# Shaping a minibinder against a DUF2524 domain-containing protein

The target, a DUF2524 domain-containing protein or one domain of it: MATRQSIDEFIQKSTETLEFANEQFDLSSRQEHYNEEEFSKAQLMLENTVNELEKLKDVANDQQRERLDRARVQIQSLQNQMILGISYDNE

The starting binder, 93 residues long: SAEEEAALRFTDEDARRALEELRAQYEAIAGEVSPAIALSLALQLRSFANEIARIARIDDPDEKKKQRVRLFYFYRDFGATLRRLERRIERRR

Here is the predicted structure of the unmutated complex.
């Protein structure tokens, strides 16, 4: 069972992971290059974060759940932007 | 707004129906997109289903309603992504 400090540390790491993935996606978009390997790595990283967030919600307090919920929203937004970005009218 | 009212009225039954709709939309396009995109979509479907189950276990009615509202917006955003992909696929045909 995760401790309060453990959950808070994971939430901080999740924020950093999201910021890193978002920066990599922005750089790829500006370079106008699609790299399926980089896409798959970023999606796997985001999905691993989602899986851990979902597990932690069961043991989080109210404040921690609010932070986890905000992180999940941000991750979904990035997942959708990435999906639409690499499938933009190109096959 | 009408969308905000829909979010406030989103029930557990509505969410289960939404899952079936999203799954059908996914299945209609999964073979038409790259494996990486198909995996990403399938993972979002799984997250949506997991949230339905988690929300069903919430005892506090205020928290449960709050989480159903969040789930409604998940449904809206993911559904929009699926519909955009479907339209792109149809234009290629």

The site is mostly helical. It combines the target's hydrophobic Phe39, Ile83 and Leu84 with polar Gln43, Gln76 and Asn80, acidic Glu36, Glu47, Glu54 and Asp69, and basic Lys57 and Arg72. The binder faces it with helices 3 and 4.

All structures and outcomes here are computed predictions, untested by experiment. Each variant is made from the incumbent, the best design so far, and compared with it. Residues belong to the binder unless marked as the target's.

## 1. What do Leu41Ser, Glu51Met, Glu63Lys and Arg88Lys do together?

The variant scores far below the starting design and has no reliable bound structure. In the starting design, Leu41 rests on target Ile83, Glu51 pairs with target Lys57, Glu63 lies near target Asp69, and Arg88 hydrogen-bonds to the backbone of target Leu84. Lost packing or polar bonds could be responsible, but no single mutation can be blamed.

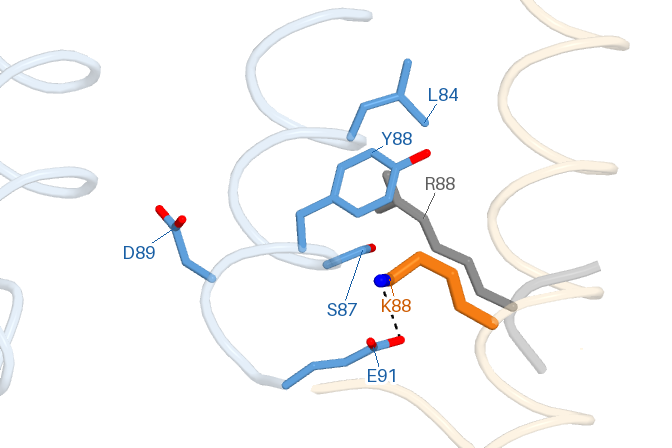
Arg88Lys, with the old side chain gray, the new one orange, and target residues including Leu84, Ser87 and Tyr88 blue. Here and below, any dashes link polar atoms that lie close in one sampled model; some don't hold up in repeat predictions, and the text doesn't count them.

## 2. Does Arg92Asn make a difference?

It scores about level with the incumbent, which stays. Arg92, on helix 4, forms a salt bridge with target Glu91, whereas asparagine finds no lasting partner. That bridge appears dispensable.

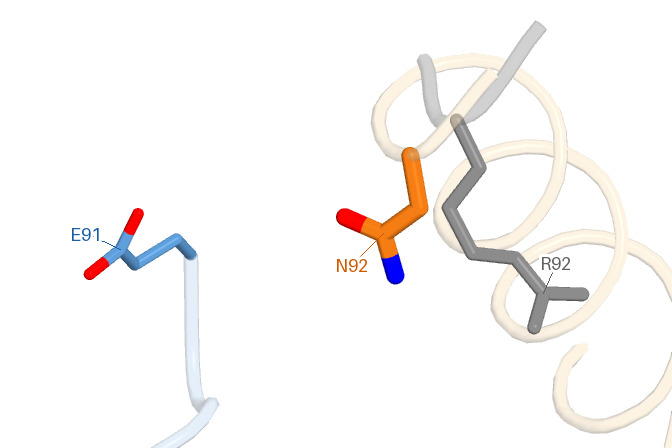
Arg92Asn beside target Glu91.

## 3. How do Ala36Leu and Arg88Val fare?

By the model, this variant is less likely to bind. On helix 3, Leu36 contacts target Phe39 and Ser40, where alanine meets target Glu36 and Phe39. Val88 still touches target Ser87 and Tyr88, but its side chain cannot hydrogen-bond to the backbone of target Leu84. Either change could carry the cost.

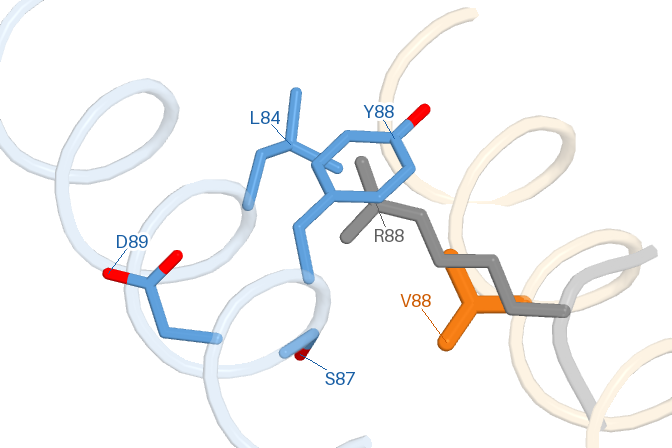
Arg88Val with target Leu84, Ser87, Tyr88 and Asp89.

## 4. What follows from Arg46His, Ser47Gln, Phe74His and Leu85Lys?

The result scores far below the incumbent and cannot be placed on the target with confidence. Ser47 only grazes the target, but Arg46 pairs with target Glu47, Phe74 lies against target Arg72 and Gln76, and Leu85 covers target Ile83 and Leu84. A charged lysine on that hydrophobic patch is one plausible cause.

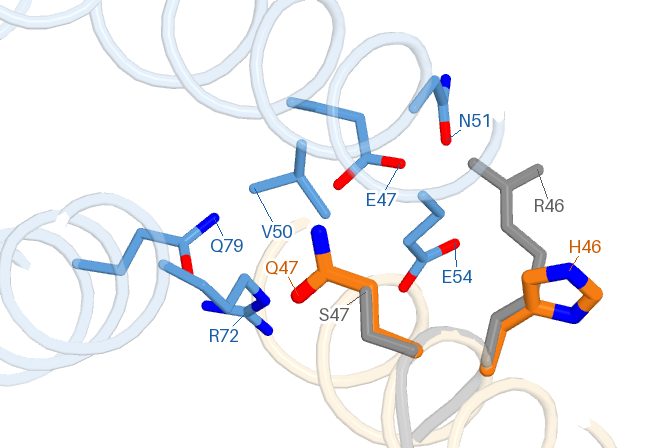
Arg46His and Ser47Gln, laid onto the incumbent's pose, near target Glu47, Val50, Glu54 and Arg72.

## 5. Where do Arg16Gln, Gly31Asp, Arg54Glu and Phe74Arg lead?

They give a variant that scores below the incumbent. Positions 16 and 31 make no steady target contact. Glu54 loses arginine's packing on target Lys57, while Arg74 hydrogen-bonds to target Gln76 but brings positive charge near target Arg72. Repulsion may contribute, as may the loss of Arg57's salt bridge to target Asp58.

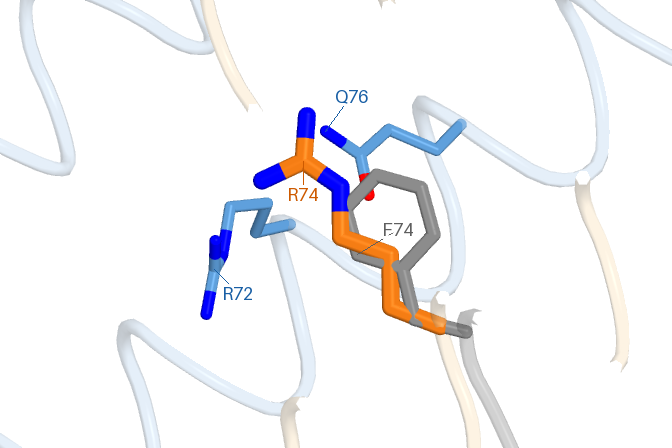
Phe74Arg with target Arg72 and Gln76.

## 6. What is the effect of Thr81Val?

The variant is more likely to bind, by the model, and becomes the incumbent. On helix 4, valine gives up threonine's hydrogen bond to target Asn80 but keeps the packing against target Asn80 and Leu84. Swapping a hydroxyl for a methyl preserves the shape, so this spot seems to prefer a nonpolar surface.

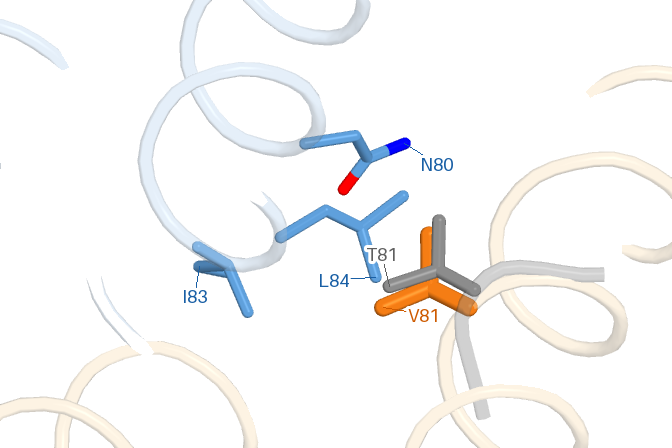
Thr81Val with target Asn80, Ile83 and Leu84.

## 7. How do Ala36Gly, Gln44Asp, Glu51Asp and Arg70Leu combine?

This combination scores far below the incumbent, with no dependable pose. The original residues all make contacts: Ala36 with target Glu36 and Phe39, Gln44 through a hydrogen bond to target Asn80, and Glu51 and Arg70 through salt bridges to target Lys57 and Asp69. This variant alone cannot separate their roles.

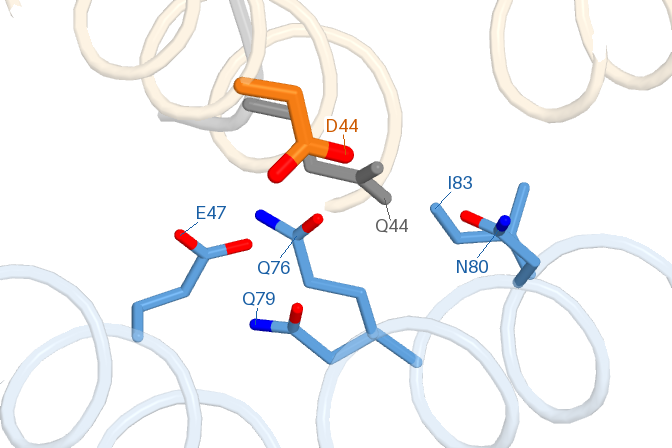
Gln44Asp among target Glu47, Gln79, Asn80 and Ile83.

## 8. What happens with Lys66Asn and Leu85Ser?

Binding becomes much less likely, by the model, and no trustworthy complex emerges. In the incumbent, Lys66 pairs with target Glu66, and Leu85 covers target Ile83 and Leu84. As in variant 4, a polar residue replaces Leu85, which suggests its hydrophobic bulk matters, though neither variant isolates it.

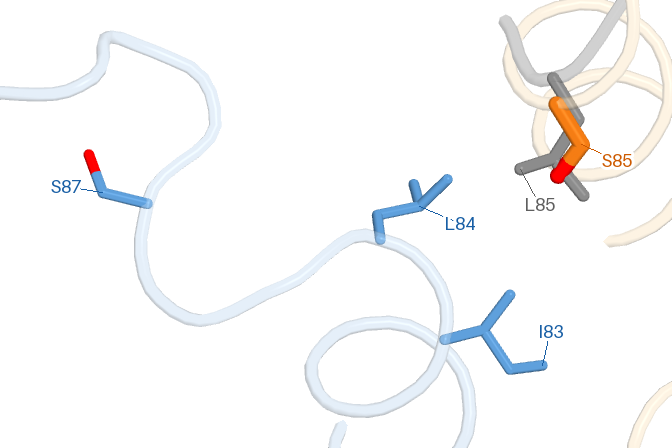
Leu85Ser with target Ile83, Leu84 and Ser87.

## 9. What do Ser34Lys and Val81Trp bring?

The pair scores far below the incumbent and leaves the pose uncertain. Ser34, in a loop, only brushes target Glu36, whereas Val81 sits against target Asn80 and Leu84. Tryptophan may be too large there, although the lysine could contribute.

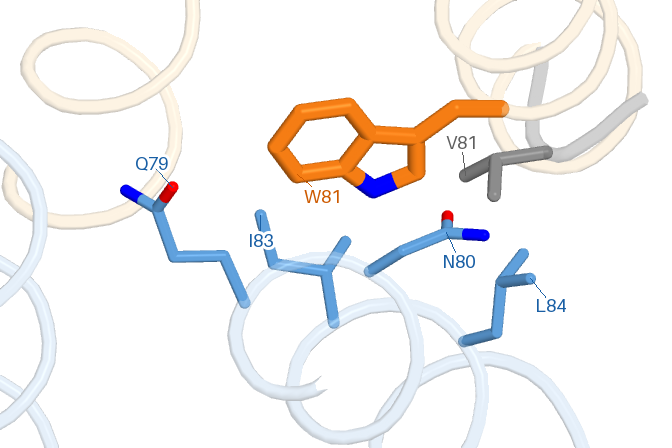
Val81Trp with target Gln79, Asn80, Ile83 and Leu84.

## 10. What does Ala36Leu do alone?

It scores below the incumbent. Leucine touches target Ser40 in place of target Phe39, and neighboring Ile37 loses contact with target Ile86. Extra bulk probably nudges this end of helix 3 out of place, which could also explain variant 3.

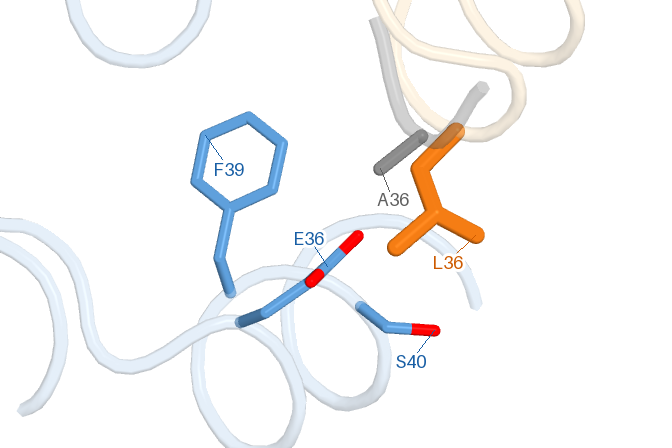
Ala36Leu with target Glu36, Phe39 and Ser40.

## 11. How does Val81Arg compare?

By the model it is far less likely to bind, and no reliable pose is found. A long, charged side chain replaces the compact valine facing target Asn80 and Leu84. Together with the threonine and tryptophan results, this suggests a position suited to something small and nonpolar.

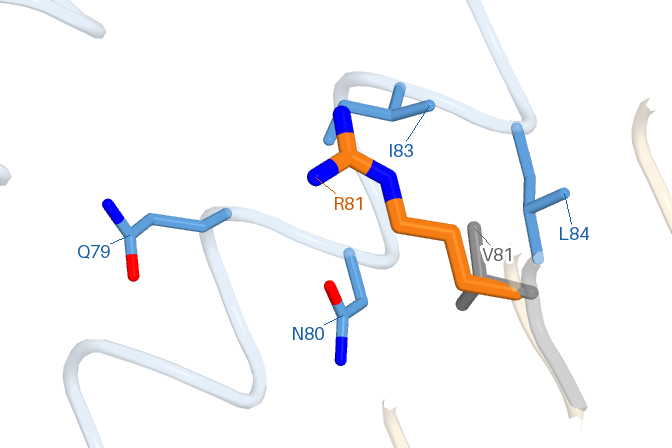
Val81Arg, laid onto the incumbent's pose, with target Asn80, Ile83 and Leu84.

## 12. What comes of Ala36Gly with Glu51Asp?

This variant scores far above the incumbent and replaces it. Gly36 trades alanine's packing for a backbone hydrogen bond to target Glu36. Asp51 pairs with target Arg72 instead of target Lys57, though it remains near target Glu54, and Ser47 shifts its hydrogen bond from target Glu54 to target Glu47.

Smaller side chains may let helix 3 settle more closely, but neither mutation earns the credit alone. Both occur in variant 7, which turns suspicion there toward Gln44Asp or Arg70Leu.

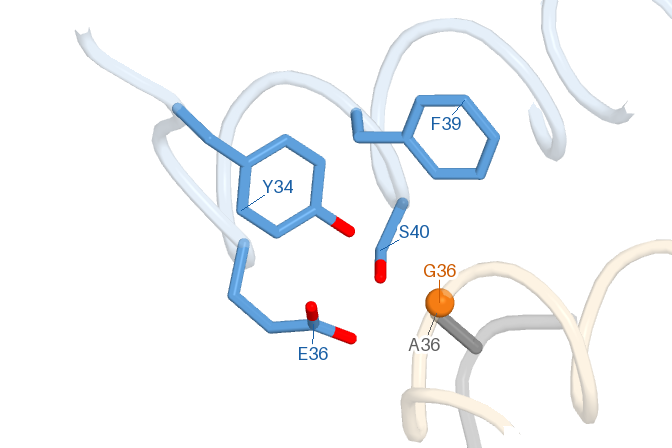
Ala36Gly with target Tyr34, Glu36, Phe39 and Ser40.

## 13. Does the charge reversal Arg84Glu matter?

The variant is about as likely to bind, by the model, and is not kept. Both side chains lean on target Leu84, so the contact probably depends on their carbon stems more than their charged tips.

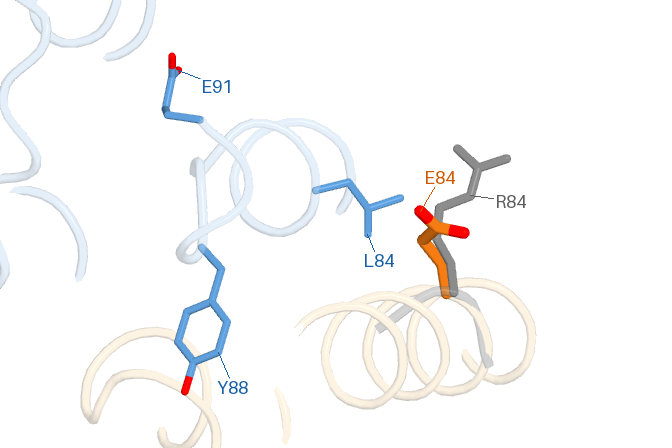
Arg84Glu with target Leu84, Tyr88 and Glu91.

## 14. How do Gly36Gln, Leu39His, Ser47Asp and Arg84Leu perform?

Together they score below the incumbent. Gln36 loses the backbone bond to target Glu36, and Asp47 loses serine's hydrogen bonds to target Glu47 and Arg72. Position 39 stays marginal and position 84 still touches target Leu84, so the lost bonds are the likelier explanation.

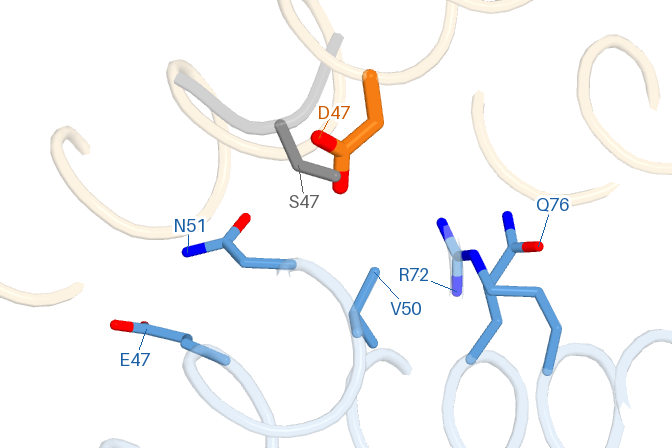
Ser47Asp near target Glu47, Val50, Asn51 and Arg72.

## 15. What does Arg70Leu do by itself?

It scores much the same as the incumbent, which is retained. Leucine still lies against target Asp69 but cannot form a salt bridge. Lys66 picks up that pairing, perhaps compensating. Gln44Asp is now the leading suspect in variant 7, though it is not tested alone.

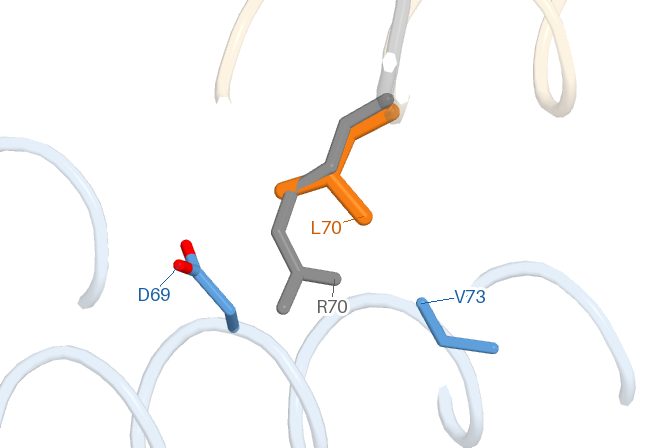
Arg70Leu with target Asp69 and Val73.

## 16. What results from Gly36Ala, Arg54Glu, Phe74Arg and Val81Thr?

The model rates this variant less likely to bind. Ala36 keeps the backbone bond to target Glu36, and Thr81 keeps its packing, although it undoes the favorable mutation of variant 6. Glu54 loses arginine's contact with target Glu54, and Arg74 sits near the like charges of target Lys57 and Arg72. The last two mutations also occur in variant 5, so either may be unfavorable.

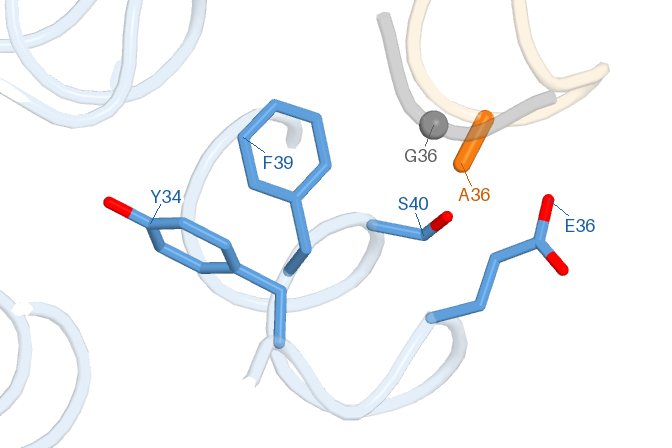
Gly36Ala with target Tyr34, Glu36, Phe39 and Ser40.

## 17. How do Ser40Ala, Arg54Ser, Arg70Leu and Phe78Leu turn out?

The variant scores above the incumbent and takes its place. Ala40 drops a hydrogen bond to target Gln43 while staying against target Gln43 and Ile83. Ser54 makes no steady contact, but removes a positive charge near target Arg72. Lys66 again pairs with target Asp69 as Leu70 packs there, and position 78 has no lasting target contact before or after. Reduced repulsion and a less polar face toward target Ile83 may help, but the contacts do not settle the cause.

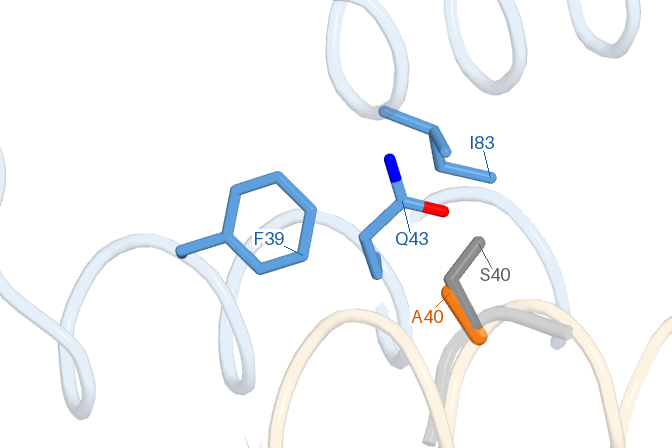
Ser40Ala with target Phe39, Gln43 and Ile83.

## The resulting design

Variant 17 is the best overall. It carries Ala36Gly, Ser40Ala, Glu51Asp, Arg54Ser, Arg70Leu, Phe78Leu and Thr81Val, scores far above the start, and has a confidently predicted interface.

Its sequence: SAEEEAALRFTDEDARRALEELRAQYEAIAGEVSPGIALALALQLRSFANDIASIARIDDPDEKKKQRVLLFYFYRDLGAVLRRLERRIERRR

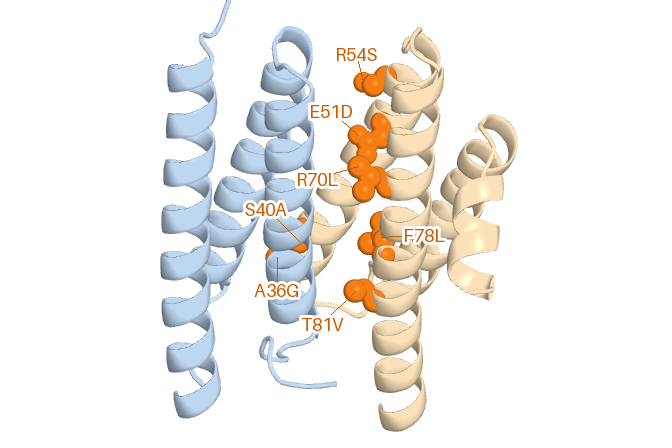
The whole final complex, with the target pale blue, the binder pale orange, and side chains that differ from the start as orange spheres.

## What this target wants from a binder

The predictions favor nonpolar cover for target Ile83 and Leu84. The clearest evidence is for compact valine at 81. Combined mutations also support leucine at 41 and 85 and alanine at 40.

Along helix 3, they favor a very small residue at 36, with glycine in the best design. Polar partners appear to carry the rest of this helix: Gln44 for target Asn80, Ser47 for target Glu47, and Asp51 for target Arg72. On helix 4, the best design keeps Phe74 against target Gln76 and Arg88 bonded to the backbone of target Leu84, while arginine at 70, 84 or 92 seems replaceable.

The predictions argue most directly against leucine at 36 and arginine at 81. With less certainty, they also disfavor tryptophan at 81, polar residues at 85, aspartate at 44 or 47, and glutamate at 54 combined with arginine at 74.